Biochemist: The target is a DNA-binding protein, with this sequence: MTASEDGIERRLAAVADGTADRDAVDRWAGELLRDDAREWDEVSVWALDLLHGIDLRPGPGEPYLHDAEQVRGWLAEYRHRRAQGGGETGQRGSGGGAGRSRRT

The starting minibinder is: PAYFVKRVLKMYKEKTDSPIDKEFIEEVEEKIEGMTDKEAAKYFKEEAEKAGDGVLSKDFVDKIYRKFFP

Predicted complex (target, then binder):
Amino acid sequence: MTASEDGIERRLAAVADGTADRDAVDRWAGELLRDDAREWDEVSVWALDLLHGIDLRPGPGEPYLHDAEQVRGWLAEYRHRRAQGGGETGQRGSGGGAGRSRRT
Amino acid sequence: PAYFVKRVLKMYKEKTDSPIDKEFIEEVEEKIEGMTDKEAAKYFKEEAEKAGDGVLSKDFVDKIYRKFFP
Repeated sequence: MTASEDGIERRLAAVADGTADRDAVDRWAGELLRDDAREWDEVSVWALDLLHGIDLRPGPGEPYLHDAEQVRGWLAEYRHRRAQGGGETGQRGSGGGAGRSRRT
Repeated sequence: PAYFVKRVLKMYKEKTDSPIDKEFIEEVEEKIEGMTDKEAAKYFKEEAEKAGDGVLSKDFVDKIYRKFFP
């Protein structure tokens, strides 16, 4: 697992267990997504898009738009997708060579 | 395409009990087809301001805007 892929996993886990500063995670993900010099595989783009916006609430004093249970589900899916792609050419990932997936 | 904006509006629509907010979001979803996220975030903010208080939280709208206009 690359350093970036590990960084994504750690932040998903920290959000899921309530220890993350969600504002900082949002900024980190947003900066990575705006960095056009970086190439992201499809799984990374998917996960970064979820983390970008993790700070959102429907209104002041309201719970976060994405609760910890939802984020825990995302973490499980992220781990699953990484395990599936762990040995081979990323032809689907190559299709997302601009670092974006067209599907959410 | 406005993937981020569509995702967060869909999630808001799923969580809100406000029929006014739902109807507003559905109109925005229709209009942002073909826009980028930057264009959609700006459009969403402009339309929310026209709709006035009582439609969505200003904090929610402004935070989405600032993700594309930091």

Structural biologist: Every structure and effect we discuss is a computed prediction, not a measurement.

Biochemist: What does Y3M/R7H/D59H do to the binder?

Structural biologist: It is predicted to impair binding severely. Originally, binder Tyr3 contacts target Arg102, and binder Asp59 rests on target Pro60. Binder Arg7 lies against target Leu50 and hydrogen-bonds to His66 and the Asp49 backbone. Histidine may lack the reach for that, but the mutant cannot be placed reliably, and no substitution can be singled out.

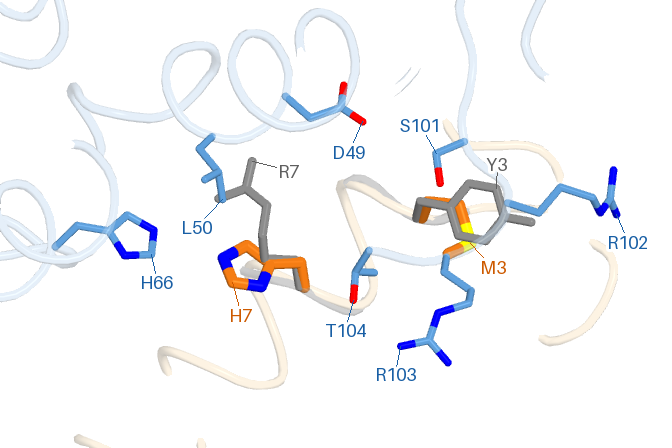
R7H and Y3M are overlaid on the baseline pose near target Asp49, His66 and Arg102, with old side chains gray, new ones orange and target residues blue. Each close-up shows one of several predicted models, with close polar atoms joined by dashes; the discussion ignores those that don't recur across predictions.

Biochemist: How about K63Y alone?

Structural biologist: Expect a much weaker binder. Lys63, on binder helix 4, lies against target Leu56, and with tyrosine no dependable complex emerges. A flexible chain may fit there better than a rigid ring.

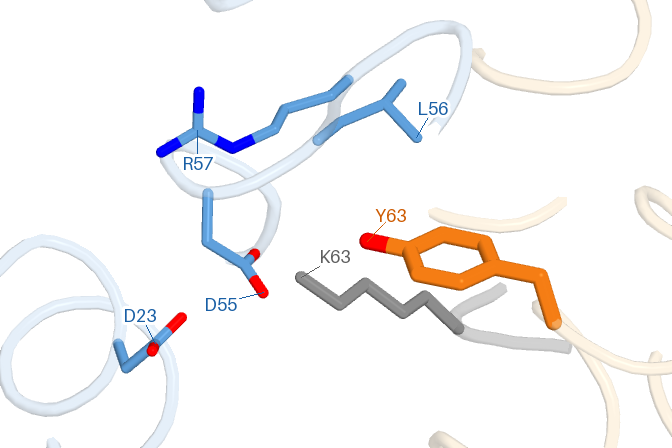
K63Y is shown with target Asp23, Asp55, Leu56 and Arg57.

Biochemist: And Y12Q/K15N/K63L?

Structural biologist: Predicted binding is greatly impaired. Binder Tyr12, Lys15 and Lys63 cover target Pro58, Leu65 and Leu56, respectively. The mutant's placement is uncertain, but the two amides plausibly offer this nonpolar loop too little hydrocarbon surface.

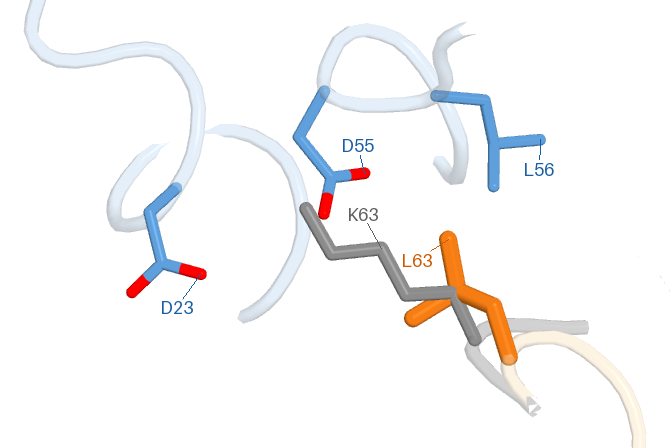
K63L appears beside target Asp23, Asp55 and Leu56.

Biochemist: What happens with F4Y?

Structural biologist: It is expected to be a weaker binder. Phe4, on binder helix 1, sits against target His52, Gly53 and Leu56, which tyrosine only grazes. Binder Lys67 gains hydrogen bonds to the target backbone, but binder Arg7 loses its hold on target Asp49, Leu50 and His66. Accommodating the hydroxyl seems to disturb neighboring contacts.

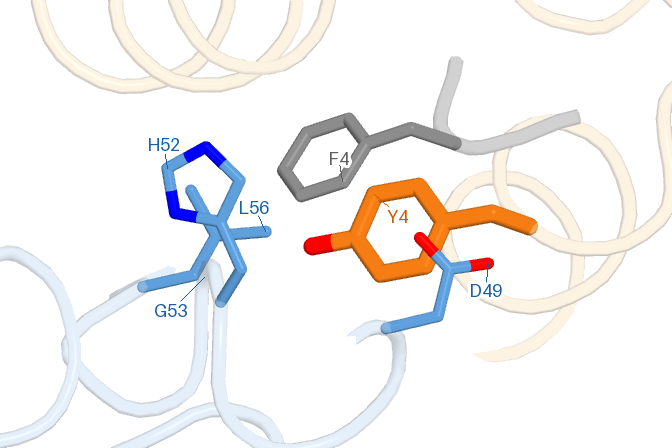
F4Y is drawn with target Asp49, His52, Gly53 and Leu56.

Biochemist: What about I25V?

Structural biologist: This substitution is predicted to improve binding, and the mutant becomes the baseline. Position 25, on binder helix 2, loses a methyl group, but neither residue touches the target consistently, so contacts don't explain the gain.

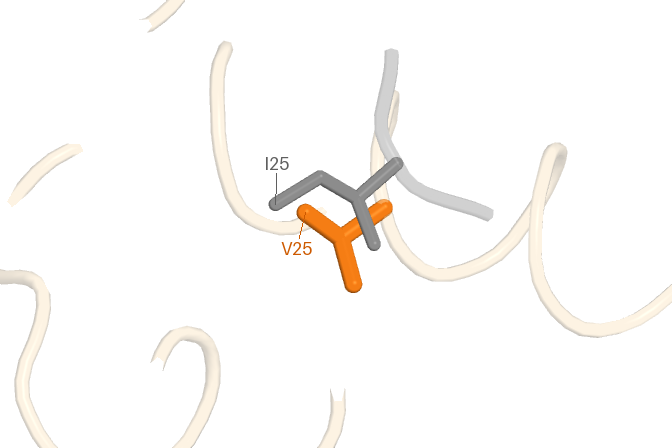
I25V is shown with no target residue near enough to draw.

Biochemist: How does V8I/K15E/K67I compare with that baseline?

Structural biologist: It is expected to bind far more weakly, and it finds no clear docking position. Binder Val8 and Lys15 normally touch target Leu65, while binder Lys67 forms salt bridges with target Asp26 and Asp55. Isoleucine cannot pair with those acids, which is one possible cause.

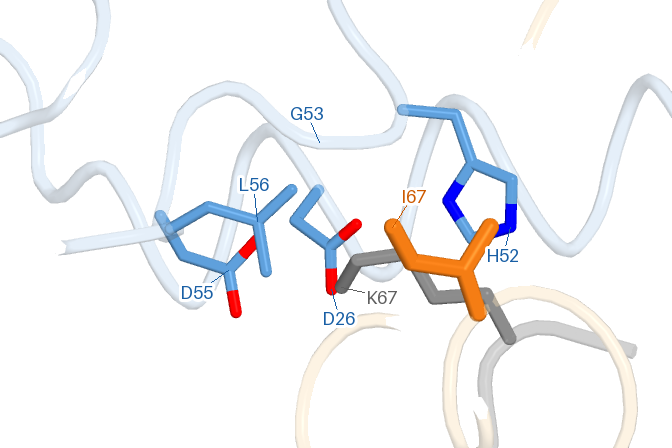
K67I is superimposed on the baseline pose near target Asp26, His52 and Asp55.

Biochemist: What does F60V do?

Structural biologist: It sharply impairs predicted binding. Phe60, on binder helix 4, spans target Leu56 and Pro58. Valine is also nonpolar but probably too short to bridge them, though there is no trustworthy complex to inspect.

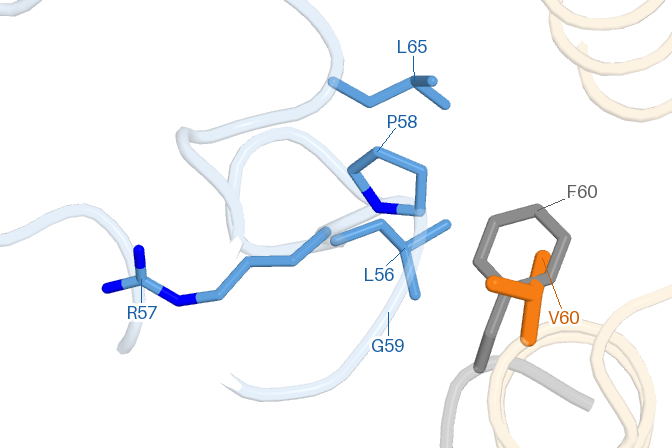
F60V is pictured with target Leu56, Pro58 and Leu65.

Biochemist: And Y3V/M11Q/F44L?

Structural biologist: This is expected to be a stronger binder, and all three substitutions carry forward. Binder Gln11 keeps methionine's packing against target Leu65 and His66, and its amide adds a hydrogen bond to target Gln70. Binder Tyr3 has no stable contact in the baseline, whereas Val3 brushes target Asp49, with which binder Arg7 gains a salt bridge. Position 44, in binder helix 3, has no lasting contact either way. The new polar interactions may help, but no substitution is isolated.

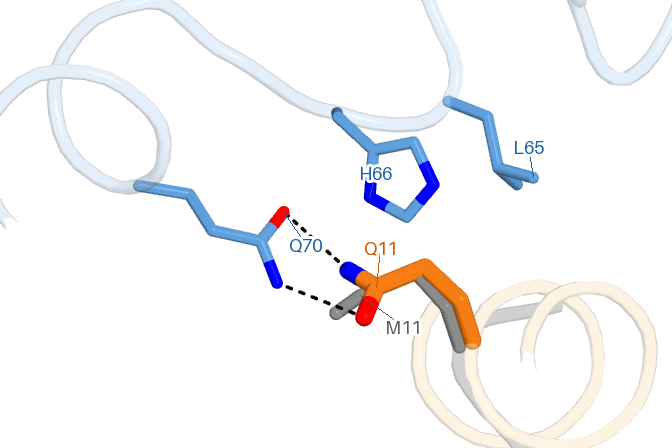
M11Q is shown with target Leu65, His66 and Gln70.

Biochemist: How does K15M/S57K/F60M fare?

Structural biologist: It is predicted to impair binding. Binder Met15 keeps target Leu65 and adds Pro58, and Lys57, in a binder loop, meets target Pro58 and Gly59 more fully than serine. Binder Met60 touches target Arg57, Pro58 and Leu65 but gives up Leu56. That loss may outweigh the added contacts.

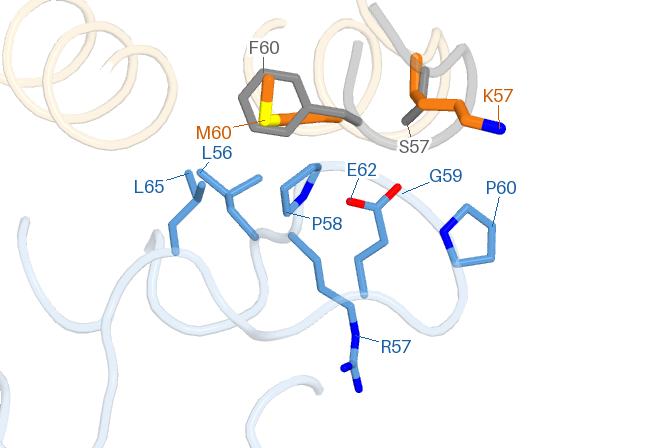
F60M and S57K appear with target Leu56, Arg57, Pro58, Gly59 and Leu65.

Biochemist: What about R7P/F60G/I64R?

Structural biologist: A far weaker binder is expected, with no settled placement. Proline removes binder Arg7's polar interactions and may distort helix 1. Glycine strips away binder Phe60's ring, and arginine puts a charge where binder Ile64 meets target Leu56. Any of these could contribute.

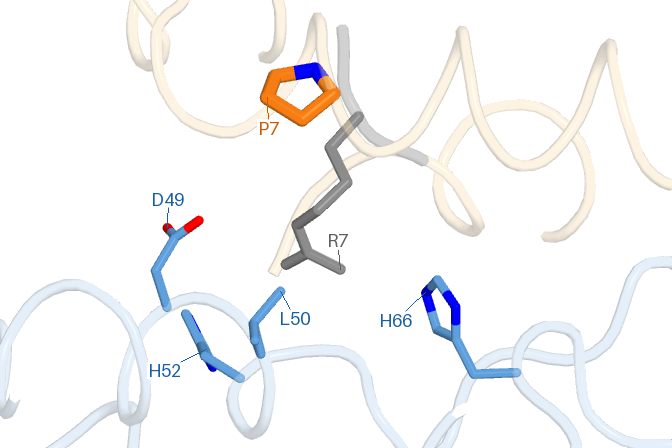
R7P is laid onto the baseline pose beside target Asp49, Leu50, His52 and His66.

Biochemist: And V3I/R7L/Y12P?

Structural biologist: Together they are predicted to impair binding heavily, leaving the geometry unresolved. Binder Val3 only skims target Asp49, so the likelier problems are Leu7, which cannot replace arginine's salt bridge, and Pro12, which removes a ring from target Pro58 and may kink the binder's helix.

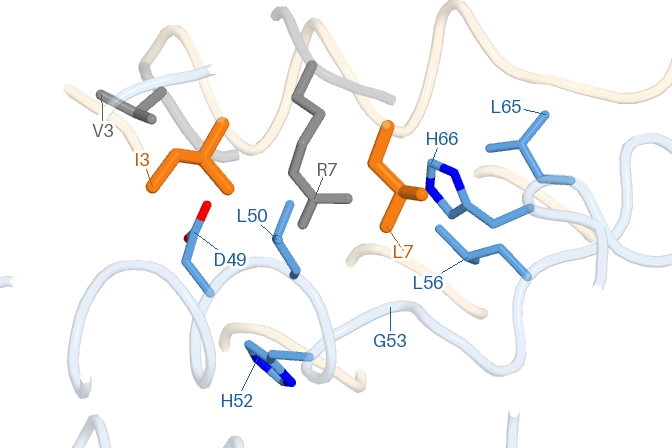
R7L and V3I are overlaid on the baseline pose near target Asp49, Leu50 and His66.

Biochemist: What comes of F4Y/K15W/K63I?

Structural biologist: Modelled binding is much weaker, with no convincing arrangement of the pair. In the baseline, binder Phe4 meets target His52 and Gly53, and the two lysines meet target Leu65 and Leu56. F4Y is unfavorable alone in the starting design, and bulky or branched replacements for the lysines may compound that.

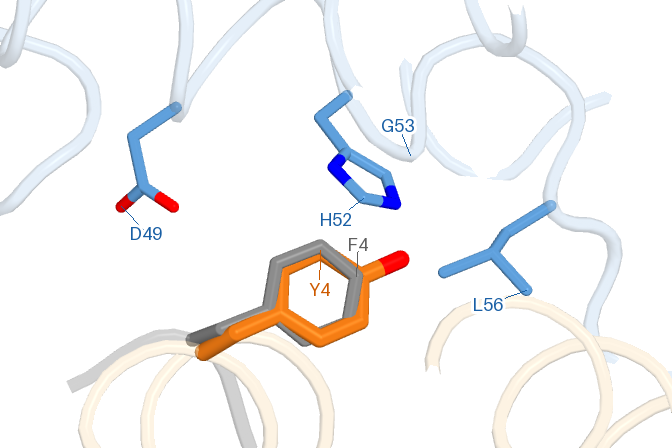
F4Y is displayed among target Asp49, His52, Gly53 and Leu56.

Biochemist: How about V8L/K15V/S57F?

Structural biologist: That mutant is expected to be a much weaker binder. Binder Leu8 keeps target Leu56 but loses Leu65, and binder Val15 trades Leu65 for target Pro58. Binder Phe57, like serine, makes only glancing contact, and binder Arg7 loses its salt bridge. Uncovering Leu65 may be part of the cost.

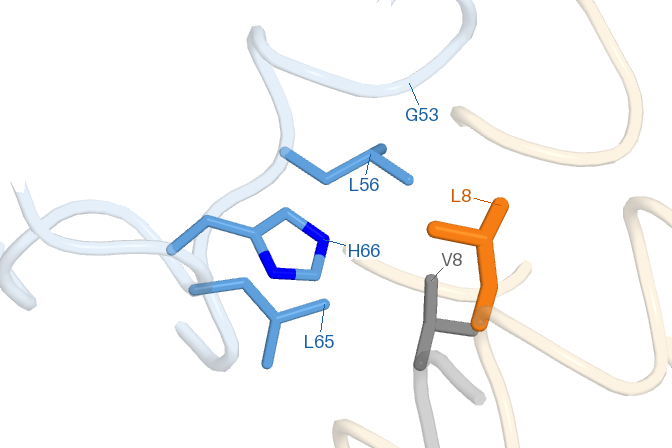
V8L is drawn with target Gly53, Leu56, Leu65 and His66.

Biochemist: What is the effect of V8M/S57L/F60D?

Structural biologist: It is predicted to impair binding drastically. Binder Val8 and Phe60 share target Leu56, while binder Ser57 hardly reaches the target. The new contacts are uncertain, but replacing a ring with a carboxylate beside target Leu56 and Pro58 is probably costly.

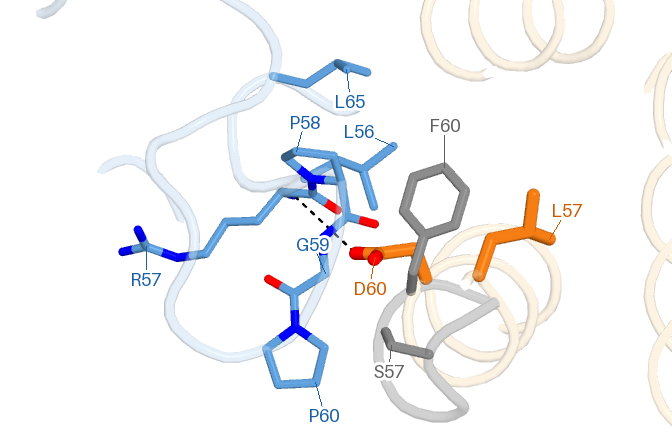
F60D and S57L are shown with target Leu56, Pro58, Gly59 and Pro60.

Biochemist: And P1S/Q11P/D21S?

Structural biologist: Far weaker binding is predicted. Binder positions 1 and 21 have no persistent target contact before or after. Binder Pro11 retains target Leu65 but loses His66 and the Gln70 hydrogen bond, and binder Phe60 slips off target Pro58. Proline within helix 1 is the likeliest cause.

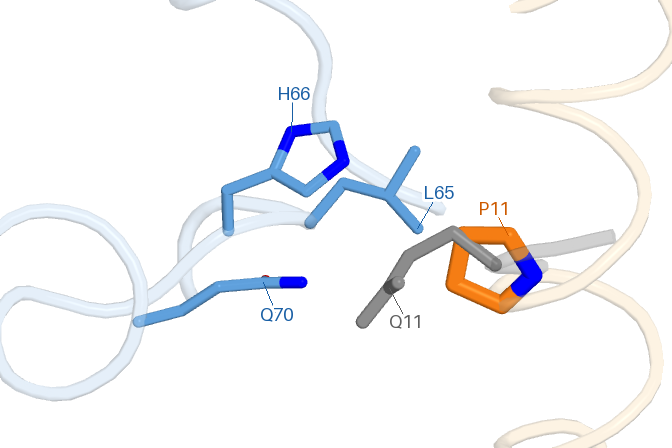
Q11P appears beside target Leu65, His66 and Gln70.

Biochemist: What about F4W/D21S/F68M?

Structural biologist: It is predicted to improve binding and becomes the baseline. Where binder Phe4 touches target His52 and Gly53, Trp4 lies against Asp49, His52 and Leu56 and hydrogen-bonds to the Asp49 and His52 backbones. Binder Ser21 makes no regular contact, and Met68 just reaches target His52. Binder Gln11 gains a hydrogen bond to the target's Leu65 backbone, and binder Lys67 and Pro70 gain packing against target Asp26 and Arg34, respectively.

In exchange, binder Arg7 loses its salt bridge and its bond to target His52, and binder Val8 leaves target Leu65. The indole, a broad ring with a hydrogen-bond donor, is a plausible contributor, but its effect cannot be separated from the others.

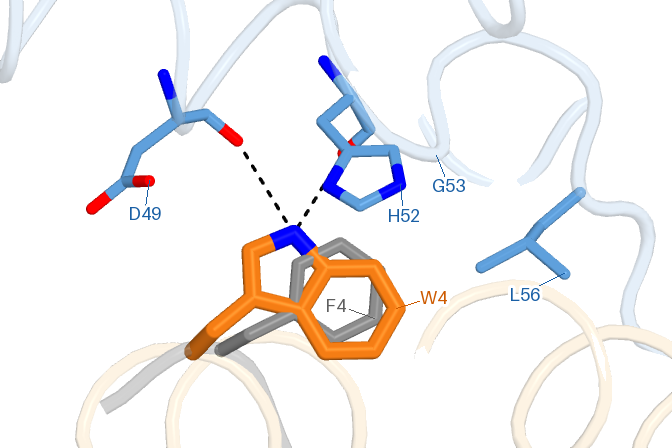
F4W is pictured with target Asp49, His52, Gly53 and Leu56.

Biochemist: What does P19L do?

Structural biologist: Predicted binding is essentially unchanged, so the baseline keeps proline. Neither residue at this spot in binder helix 2 engages the target steadily.

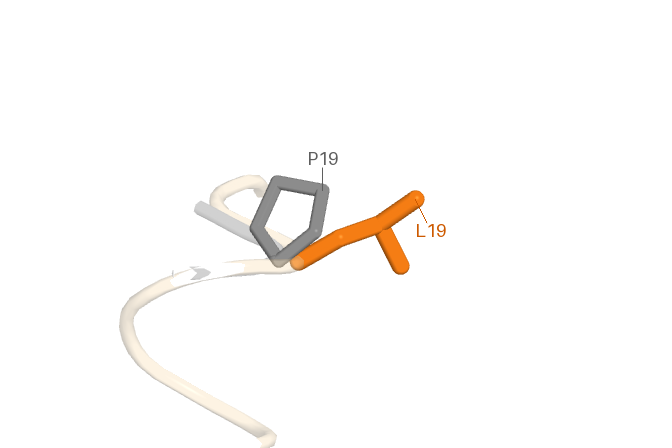
P19L is shown without target residues, as none lies close enough.

Biochemist: How does V8L/K63Y/K67L fare?

Structural biologist: It is expected to be a far weaker binder, with no reliable bound position. All three original binder residues touch target Leu56. K63Y is damaging alone in the starting design, and Leu67 cannot form salt bridges with target Asp26 and Asp55, so both are suspects.

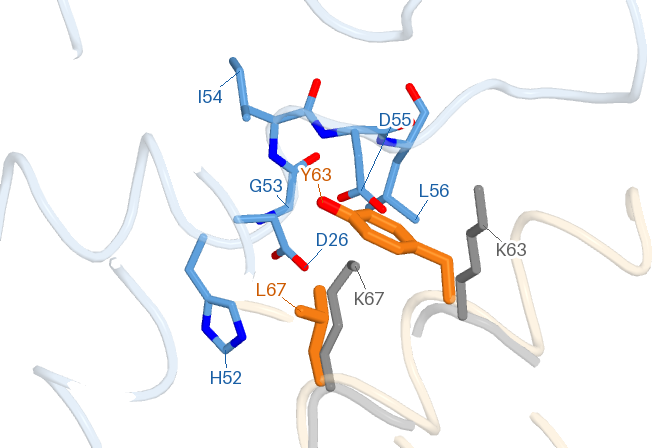
K67L and K63Y are superimposed on the baseline pose near target Asp26, Asp55 and Leu56.

Biochemist: And V8T/Q11E/K67F?

Structural biologist: These substitutions are predicted to impair binding greatly. Binder Phe67 preserves lysine's packing but not its salt bridges. Binder Thr8 only grazes target Leu56, and binder Glu11 keeps the bond to target Gln70 but loses the one to Leu65. Binder Trp4 and Ile64 also lose packing. Binder Lys15 and Lys63 gain polar contacts with target Leu65 and Asp55, apparently without compensating.

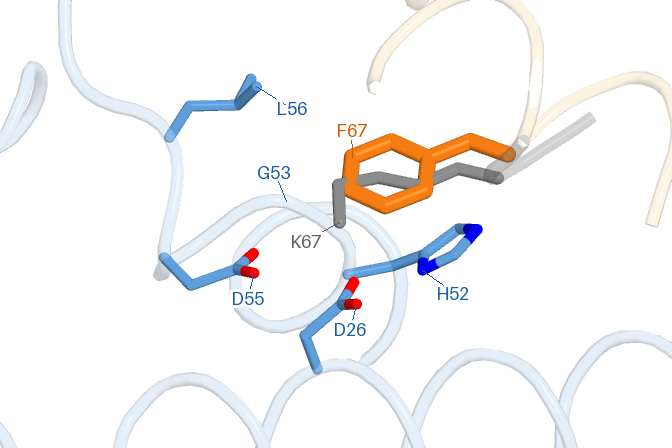
K67F is drawn with target Asp26, His52, Asp55 and Leu56.

Biochemist: Which design comes out best overall?

Structural biologist: The one carrying Y3V/F4W/M11Q/D21S/I25V/F44L/F68M, which is expected to be a much stronger binder than the start: PAVWVKRVLKQYKEKTDSPISKEFVEEVEEKIEGMTDKEAAKYLKEEAEKAGDGVLSKDFVDKIYRKMFP

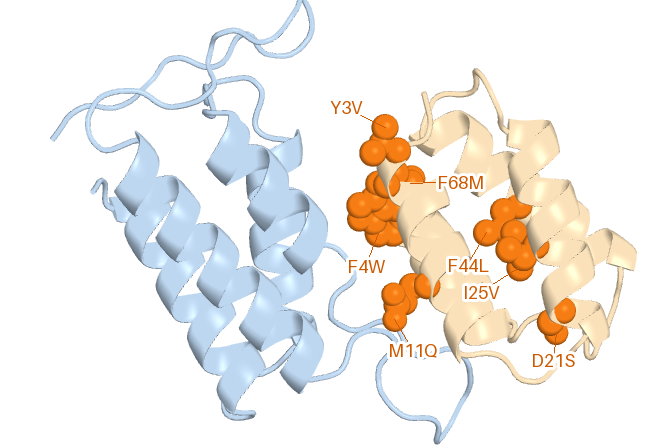
The whole final complex has the target in pale blue, the binder in pale orange and side chains that differ from the start as orange spheres.

Biochemist: So what does this target want from a binder?

Structural biologist: The predictions favor binder helices 1 and 4 covering the target's nonpolar Leu56, Pro58 and Leu65, with polar contacts around them. On the binder, that means compact Val8, nonpolar Ile64, aromatic Tyr12 and Phe60, and long, flexible lysines at 15 and 63.

They also favor tryptophan at binder position 4 against the target's Asp49 and His52 backbones, glutamine at 11 toward target Gln70, and a positive charge at 67 for target Asp26 and Asp55. Binder Arg7 seems worth keeping, although its final contact is with target Leu50 alone. Most of these preferences are inferred from combined substitutions.

The predictions argue against prolines within binder helix 1, tyrosine at 4 or 63, a small or charged residue at 60, and an uncharged one at 67.